Editing a minibinder against a Paenibacillaceae polymer-forming cytoskeletal protein

The target is a polymer-forming cytoskeletal protein from Paenibacillaceae.

Target sequence: MRRKNKQPAGTRYTLIGLGTSAQGKLECEANLRIEGHFQGEIECAGQVVIGETGEAKSSIRGAEIIVAGHVIGDIVSEGKLTITGSGQVDGNVNVTKLVIVEGGLLNGSSHMEREAAVQAFSKNKDKDMEKGSDKQADKSPVKKQTPRPEAG

Starting minibinder: GSYSAVKDADGEIIDVKFEKTEDNTSIQFRFENGEIIIIFTKKLKEIKFDKKKKSIKLLRDGKIKHQLNFKNISKENFEKAVELLEEFKKELR

This is the structural model for those sequences.
């Protein structure tokens, strides 16, 4: 085990190219792109991209996940999942931010893990909605993420 | 055709925001538990609401392009989200 650990995730990637089939557990510290077929488990610290030709029969955990191909399995991320117009996910997703582009399909449920509840006041029931729907009090709750090692 | 479906989103919707450009429309739902759901679609022509099933359908040319189902929010909260989207719907005529 080499000493270095905090490598910048944005510059390294692993590619499973078109025409490749692989199975097992794929652990990746950086980014992962799948254009071929993978079956098993994927745990990636960075971005996971299932390309348009890619198929993953796999659970997937990543910091950010983009599906332009086909995923059969569950997806978990503390960040964002994007299902592009060519993408399809058959399974359940548990992510903080879910983006679905026209044409994309989520055949399953979106479910967010329990977090400290944010008190919601429906104070804007009246007419605070005006042209352009542009009235956010920018204050979005910051989700605090901790990989939760189960006591066991 | 193709369509998107989301079911069982948790928590109440606390804000709905949409943006429209020449080519695209996006609708963002922010939930009290911190979850955010963003739907990107090309030129949106029509929005239909089903208050009984608490669902929203985004259509173009009579075809469903997105369908969102909000199983775990209150009926009152769903209807408020609908009110916010009705203003946008008027611009789609």
């Amino acid at each position: 085990m080499r000493r270095k650990n905090k490598q910048p995730a944005g510059t390294r990637y692993t590619l499973i190219g078109l025409g490749t089939s692989a199975q097992g557990k794929l652990e990746c510290e950086a980014n992962l792109r799948i254009e071929g077929h993978f079956q098993g488990e994927i745990e990636c610290a960075g971005q996971v991209v299932i390309g348009e030709t890619g198929e993953a029969k796999s659970s997937i955990r990543g910091a950010e996940i983009i599906v332009a191909g086909h995923v059969i399995g569950d997806i978990v991320s503390e960040g964002k999942l994007t299902i592009t117009g060519s993408g399809q996910v058959d399974g359940n997703v548990n992510v903080t931010k879910l983006v679905i582009v026209e044409g994309g399909l989520l055949n399953g449920s979106s479910h967010m893990e329990r977090e400290a509840a944010v008190q919601a006041f429906s104070k804007n029931k009246d007419k605070d909605m005006e042209k352009g729907s542009d009235k956010q009090a920018d204050k979005s709750p910051v989700k605090k993420q901790t990989p939760r090692p189960e006591a066991g | 055709g193709s369509y998107s479906a989301v079911k069982d989103a948790d928590g109440e919707i606390i804000d709905v925001k949409f943006e429209k450009t020449e080519d695209n429309t996006s609708i963002q739902f922010r939930f009290e538990n911190g979850e955010i759901i963003i739907i990107f679609t090309k030129k949106l022509k029509e929005i239909k609401f089903d208050k009984k099933k608490k669902s929203i359908k985004l259509l173009r040319d009579g075809k469903i392009k997105h369908q969102l189902n909000f199983k775990n929010i209150s009926k009152e909260n769903f209807e408020k989200a609908v009110e916010l989207l009705e203003e946008f719907k008027k611009e789609l005529r």

Every structure and every effect on binding here is a computer prediction, not a measurement.

The first design is E35N/I39V, and predicted affinity decreases sharply. In the starting binder, E35 hydrogen bonds to target S110 and rests against target M112, while I39 only grazes target I100. The edited binder cannot be placed on the target with confidence, so there are no new contacts to explain the drop. The starting sequence remains the working design.

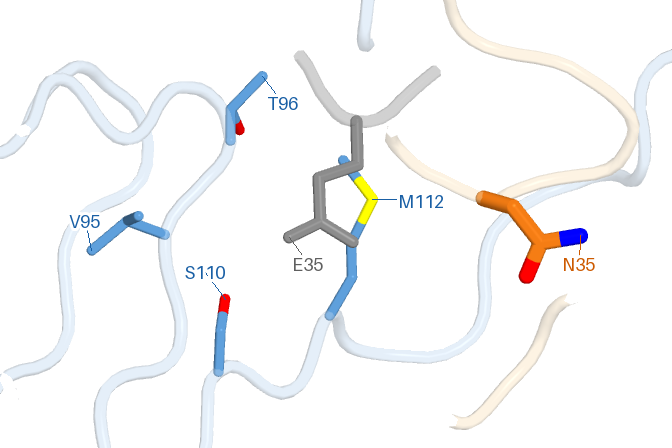
E35N near target V95, T96, S110 and M112, with the variant laid onto the earlier pose and the old side chain in gray, the new one in orange and target residues in blue. The close-ups each come from a single predicted structure, whose polar contacts are dashed; the text goes by what most predictions agree on, which may be fewer bonds.

E35N/F40L is predicted to improve binding greatly. N35 gives up the bond to target S110 for one to the backbone of target V95, and lies against target T96 and M112. L40 keeps the backbone hydrogen bonds that F40 made with target I100 and E102, but its side chain meets target V99 instead of V101. The binder also settles differently, with A5 and K7 gaining backbone bonds to target G104 and L106. That extra strand pairing may account for much of the gain, though neither edit can be credited alone. Both enter the working design.

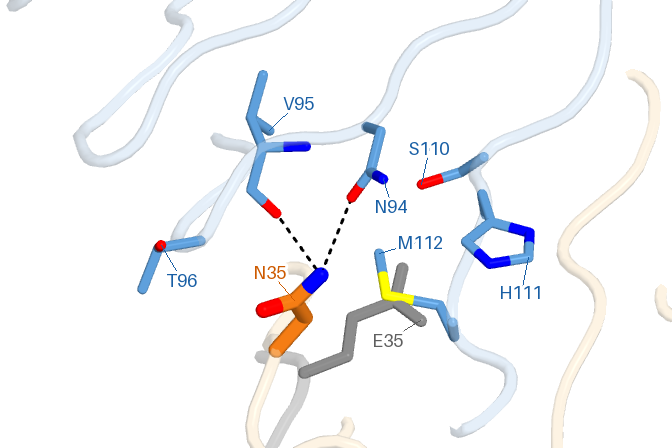
E35N with target V95, T96, S110, H111 and M112.

With S4G/K7Y/K65I, predicted binding is much reduced. S4 sat against target E102 through G104, whereas glycine makes only faint contact. Y7 leans on target I100 and L106 but lacks the backbone bond K7 had with L106, and I65 touches target E102 as the lysine did. The binder moves and A5 loses its bond to target G104, suggesting that the new hydrophobic contact is poor compensation for lost pairing.

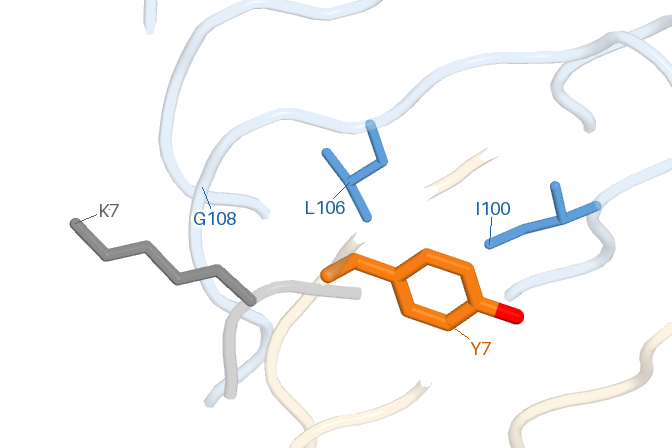
K7Y with target I100, L106 and G108, the old binder superimposed on the new pose.

Predicted affinity increases with A5Y/I37L. Y5 retains the alanine's backbone bonds to target G104 and L106, and L37 stays against target L98 while losing the isoleucine's contact with target M112. Further along, binder D10 gains a backbone bond to target E113. Tyrosine favors strands more than alanine does and may steady this segment, but the edits are not tested separately. Both are carried forward.

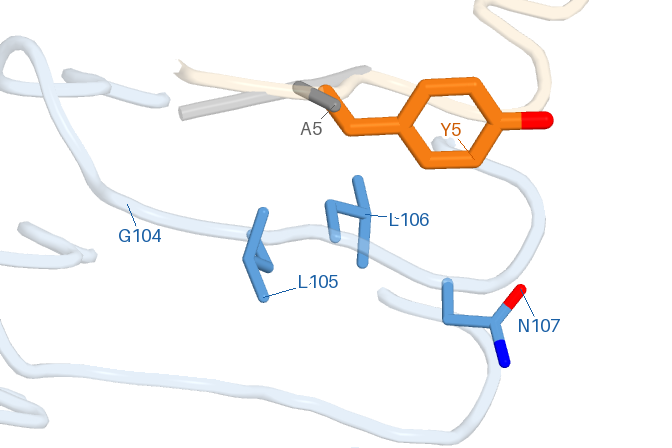
A5Y beside target G104, L105, L106 and N107.

R30E/I39V is predicted to impair binding. Position 30 has no consistent contact with the target as arginine or glutamate, and trimming I39 to valine leaves it only skimming target I100. Either that or the charge reversal could matter, and the contacts do not settle which.

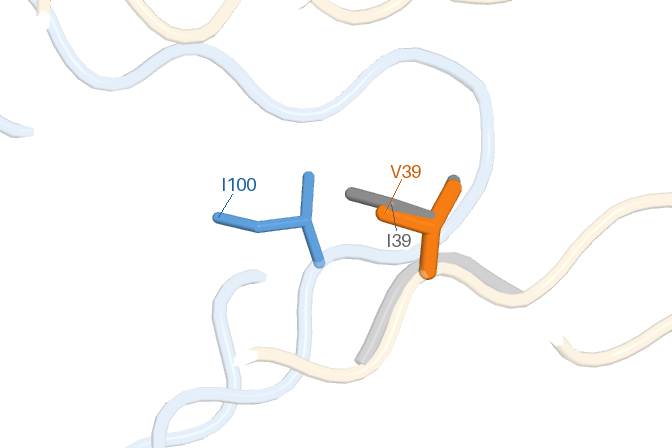
I39V next to target I100.

For I36F/I39Q/K65R, predicted affinity decreases steeply. I36 made backbone bonds with target T96 and L98, but F36 presses against target L98 and I100, and binder N35 takes over those bonds. Q39, replacing a side-chain contact with target I100, now pairs with the backbone of target I100 and E102. The strand has apparently slipped by one residue, which changes the face its side chains present. R65 forms a salt bridge with target E102, while binder D10 loses its bond to target E113.

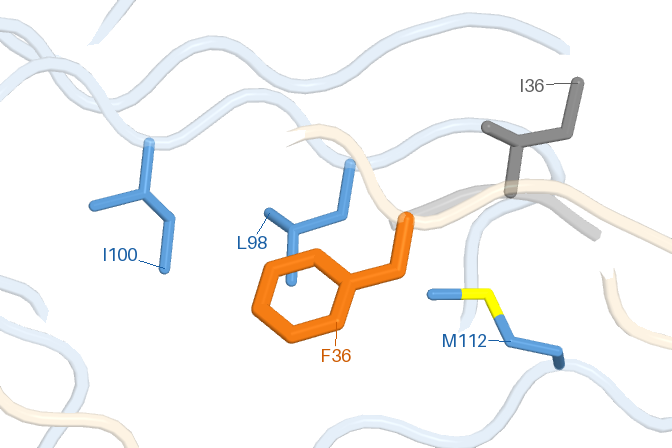
I36F with target L98, I100 and M112, the old binder overlaid on the new pose.

Predicted binding is reduced by Y5D/N35F/I38E. F35 covers target V95, T96, L98 and M112 but cannot make the asparagine's side-chain hydrogen bonds. E38 keeps the isoleucine's backbone pairing and adds a salt bridge to target K97. D5, a poor strand former, loses the tyrosine's bonds to target G104 and L106, and binder K7 and D8 also lose backbone bonds as the binder repositions. That unzipping plausibly outweighs the salt bridge.

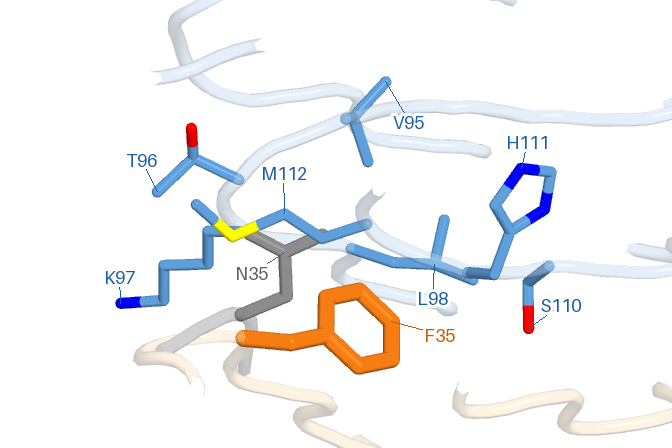
N35F among target V95, T96, L98, H111 and M112.

A9I/I39V/H66L is predicted to improve binding. The edited residues do little directly: I9 brushes target S110 and M112 just as alanine did, V39 eases away from target I100, and L66 loosens the histidine's contact with target E102. Binder T41 also loses a hydrogen bond to E102. However, Y5 now lies against target L105 and N107, and V6 against target L106, so the benefit may come from a better seated N-terminal strand. I39V was also in two designs that fared worse, so its effect seems either minor or dependent on its partners. All three edits join the working design.

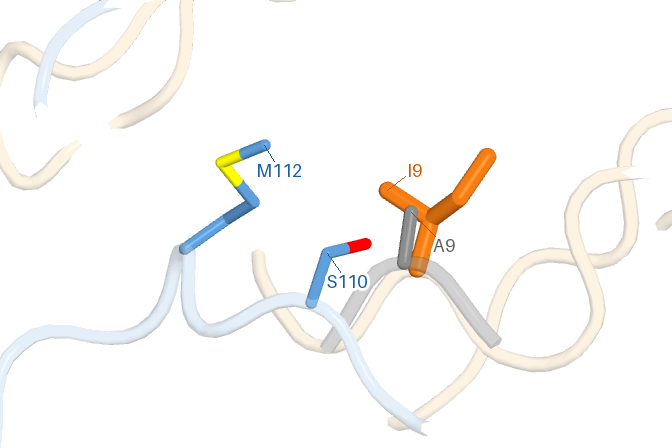
A9I near target S110 and M112.

V6N/K7Y brings a large decrease in predicted affinity. V6 nestled against target I100 and L106, whereas the polar N6 hardly reaches L106. Y7 swaps the lysine's backbone bond with L106 for contacts with target I100 and G104 through L106. The binder shifts, and both S4 and Y5 lose their bonds to target G104. As in the earlier design containing K7Y, the tyrosine ends up against I100 and the strand pairing suffers.

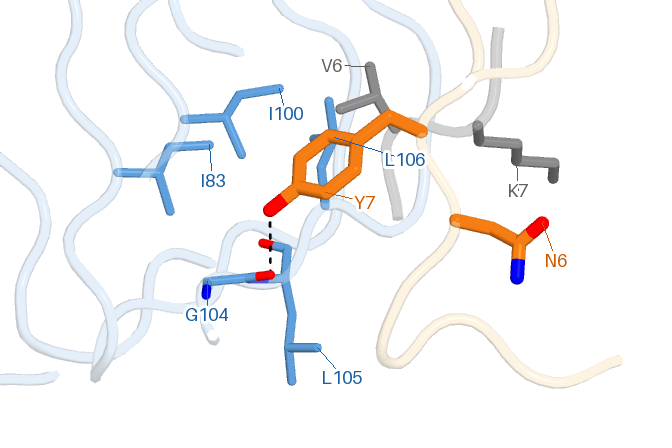
V6N/K7Y with target I100, G104, L105 and L106, the old binder laid onto the new pose.

Predicted binding is also greatly reduced with N35V/L40F. N35 used its side chain to bond to the backbone of target V95 and H111. Valine cannot, and it instead pairs through its own backbone with target T96 and L98, again suggesting a slipped strand. F40 touches only target E102, losing the leucine's backbone bonds and its contacts with target V99 and V101. Binder D10 also lets go of target M112 and E113.

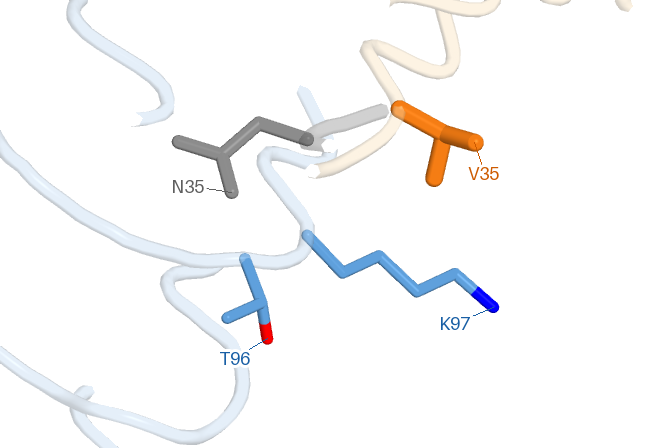
N35V with target T96 and K97, the old binder superimposed on the new pose.

S4L/D8Y/K42Y is predicted to impair binding severely. Y8 preserves the aspartate's main pairing with target G108 and S110, though an additional bond to S110 goes, and Y42 keeps the lysine's backbone bond to target E102. L4 still touches target G103 but has no hydroxyl to bond with target G104, and neighboring Y5 loses its G104 bond too. Fraying at this end of the strand is a possible cause.

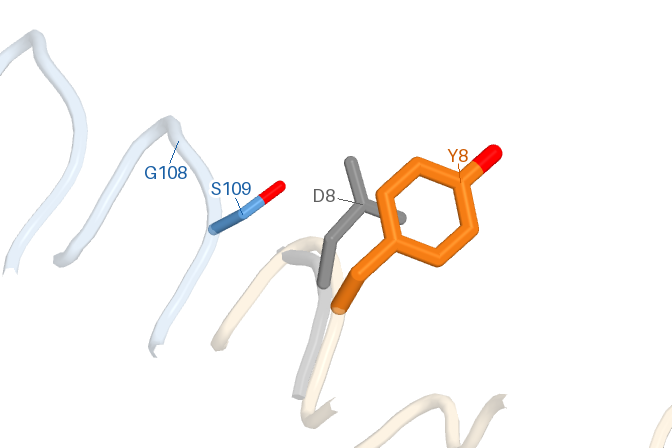
D8Y beside target G108 and S109.

With K7E/E32D/T41A, predicted affinity decreases. E7 holds the backbone bond to target L106 but loses contact with target G108, and binder D8 loses bonds to target G108 and S110. E32 made a salt bridge with target R114, which the shorter D32 seems unable to reach, leaving only a backbone hydrogen bond. A41 touches target E102 as threonine did.

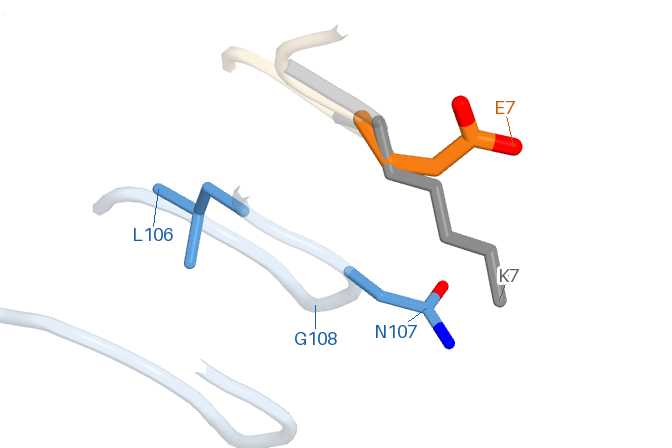
K7E with target L106, N107 and G108.

Predicted binding is far weaker for L37Q/L66K, which docks in a different arrangement. L37 lay against target L98, while Q37 pairs with the backbone of target L98 and I100, a role that belonged to binder I38. K66 bonds to the backbone of target G104, where leucine only skirted target I100 and E102. Replacing two hydrophobic residues with polar ones may remove what held the strand in register.

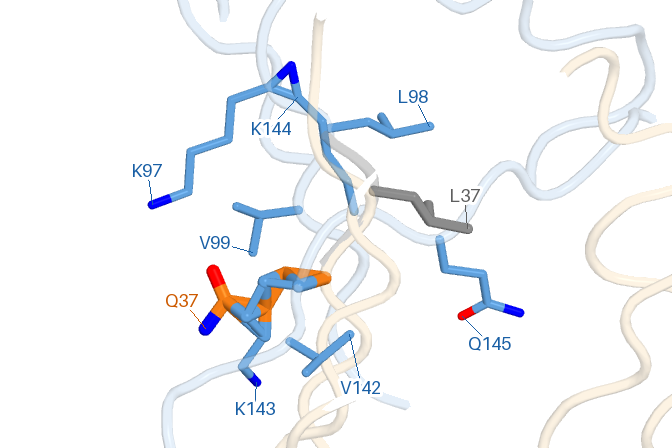
L37Q with target K97, L98 and V99, the old binder overlaid on the new pose.

D10G/E12R leaves predicted binding essentially unchanged, and the working design stays as it is. G10 keeps backbone bonds with target S110 and M112. It loses the one with target E113, but also removes a negative charge from beside that glutamate, and the two effects may cancel. Position 12 goes from slight contact with target M112 to no steady contact.

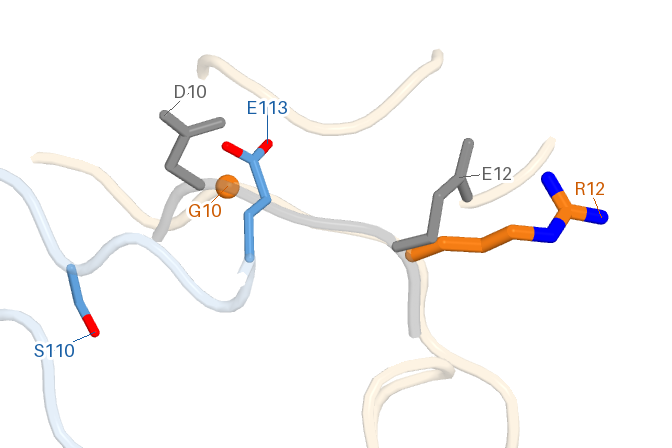
D10G/E12R near target S110 and E113.

F31V/L40I lowers predicted affinity sharply. V31 still touches target M112, and I40 reproduces the leucine's backbone bonds and contacts with target V99 and V101, so the edited sites explain little. Binder D10 does lose its bonds to target M112 and E113, perhaps because a smaller residue at 31 supports that region less well.

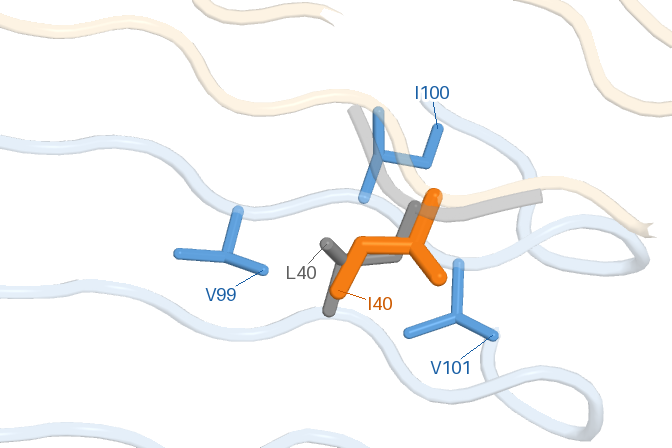
L40I against target V99, I100 and V101.

V6K/I38F is predicted to impair binding heavily. K6 gives up the valine's hydrophobic contact with target I100 and only grazes target L106 through G108. F38 keeps the backbone pairing and the contact with target V99, but not the one with target K97. The binder moves, and S4 and Y5 detach from target G104. This echoes the design containing V6N and suggests that position 6 anchors the strand.

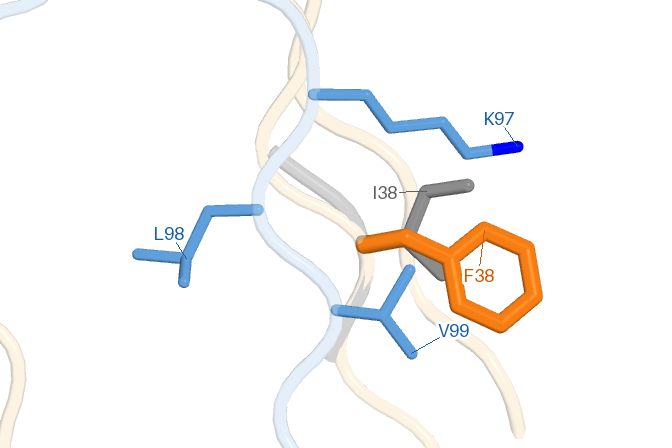
I38F with target K97, L98 and V99, the old binder laid onto the new pose.

With S4A/D10E/L37V, predicted binding is strongly reduced. A4 lacks the serine's bond to target G104, and Y5 again loses its own. E10 pairs only with target S110, where aspartate also reached target M112 and E113. V37 trades the leucine's side-chain contact with target L98 for backbone bonds to target L98 and I100, another sign of a slipped strand.

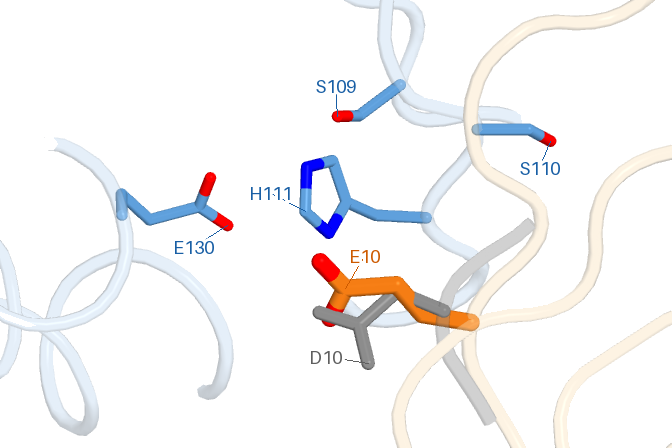
D10E with target S109, S110 and H111, the old binder superimposed on the new pose.

The best design overall is therefore the one carrying A5Y/A9I/E35N/I37L/I39V/F40L/H66L. Its predicted binding is greatly improved over the start, and its interface is modelled with confidence.

Final sequence: GSYSYVKDIDGEIIDVKFEKTEDNTSIQFRFENGNILIVLTKKLKEIKFDKKKKSIKLLRDGKIKLQLNFKNISKENFEKAVELLEEFKKELR

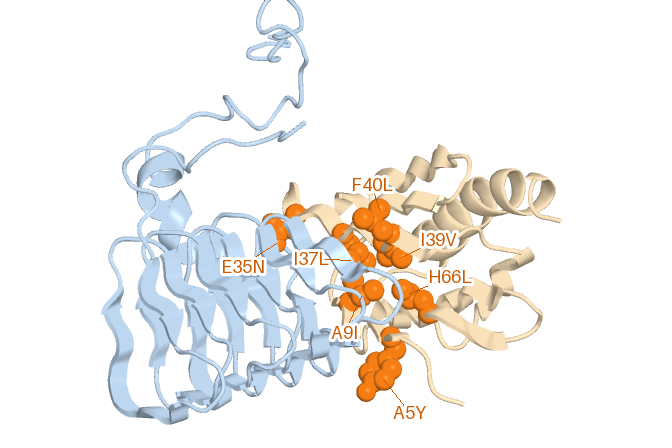
The final complex, with the target in pale blue, the binder in pale orange and side chains that differ from the start as orange spheres.

The predictions favor a binder that pairs backbone to backbone with two stretches of this target. Binder I36, I38 and L40 run along target T96 to E102, while Y5, K7, D8 and D10 follow target G104 to E113. Because the edits come in groups, the side-chain preferences are inferences. The hydrophobic positions appear to suit medium aliphatic residues: V6 against target I100 and L106, L37 against L98, and I38 and L40 against V99. Larger aromatics fit at Y5, beside target L105 to N107, and F31, on target M112.

The favored polar residues are S4, bonding to the backbone of target G104, and N35, bonding to that of target V95 and H111. Salt bridges join binder E32 to target R114 and binder R60 to target E102, while positions 10 and 12 tolerate at least the glycine and arginine pair. The predictions disfavor designs that remove the hydroxyl at 4, make 6 or 37 polar, put tyrosine at 7, or put phenylalanine at 36, 38 or 40. Above all, they disfavor extra side-chain contact or a new salt bridge that comes with a frayed or slipped strand.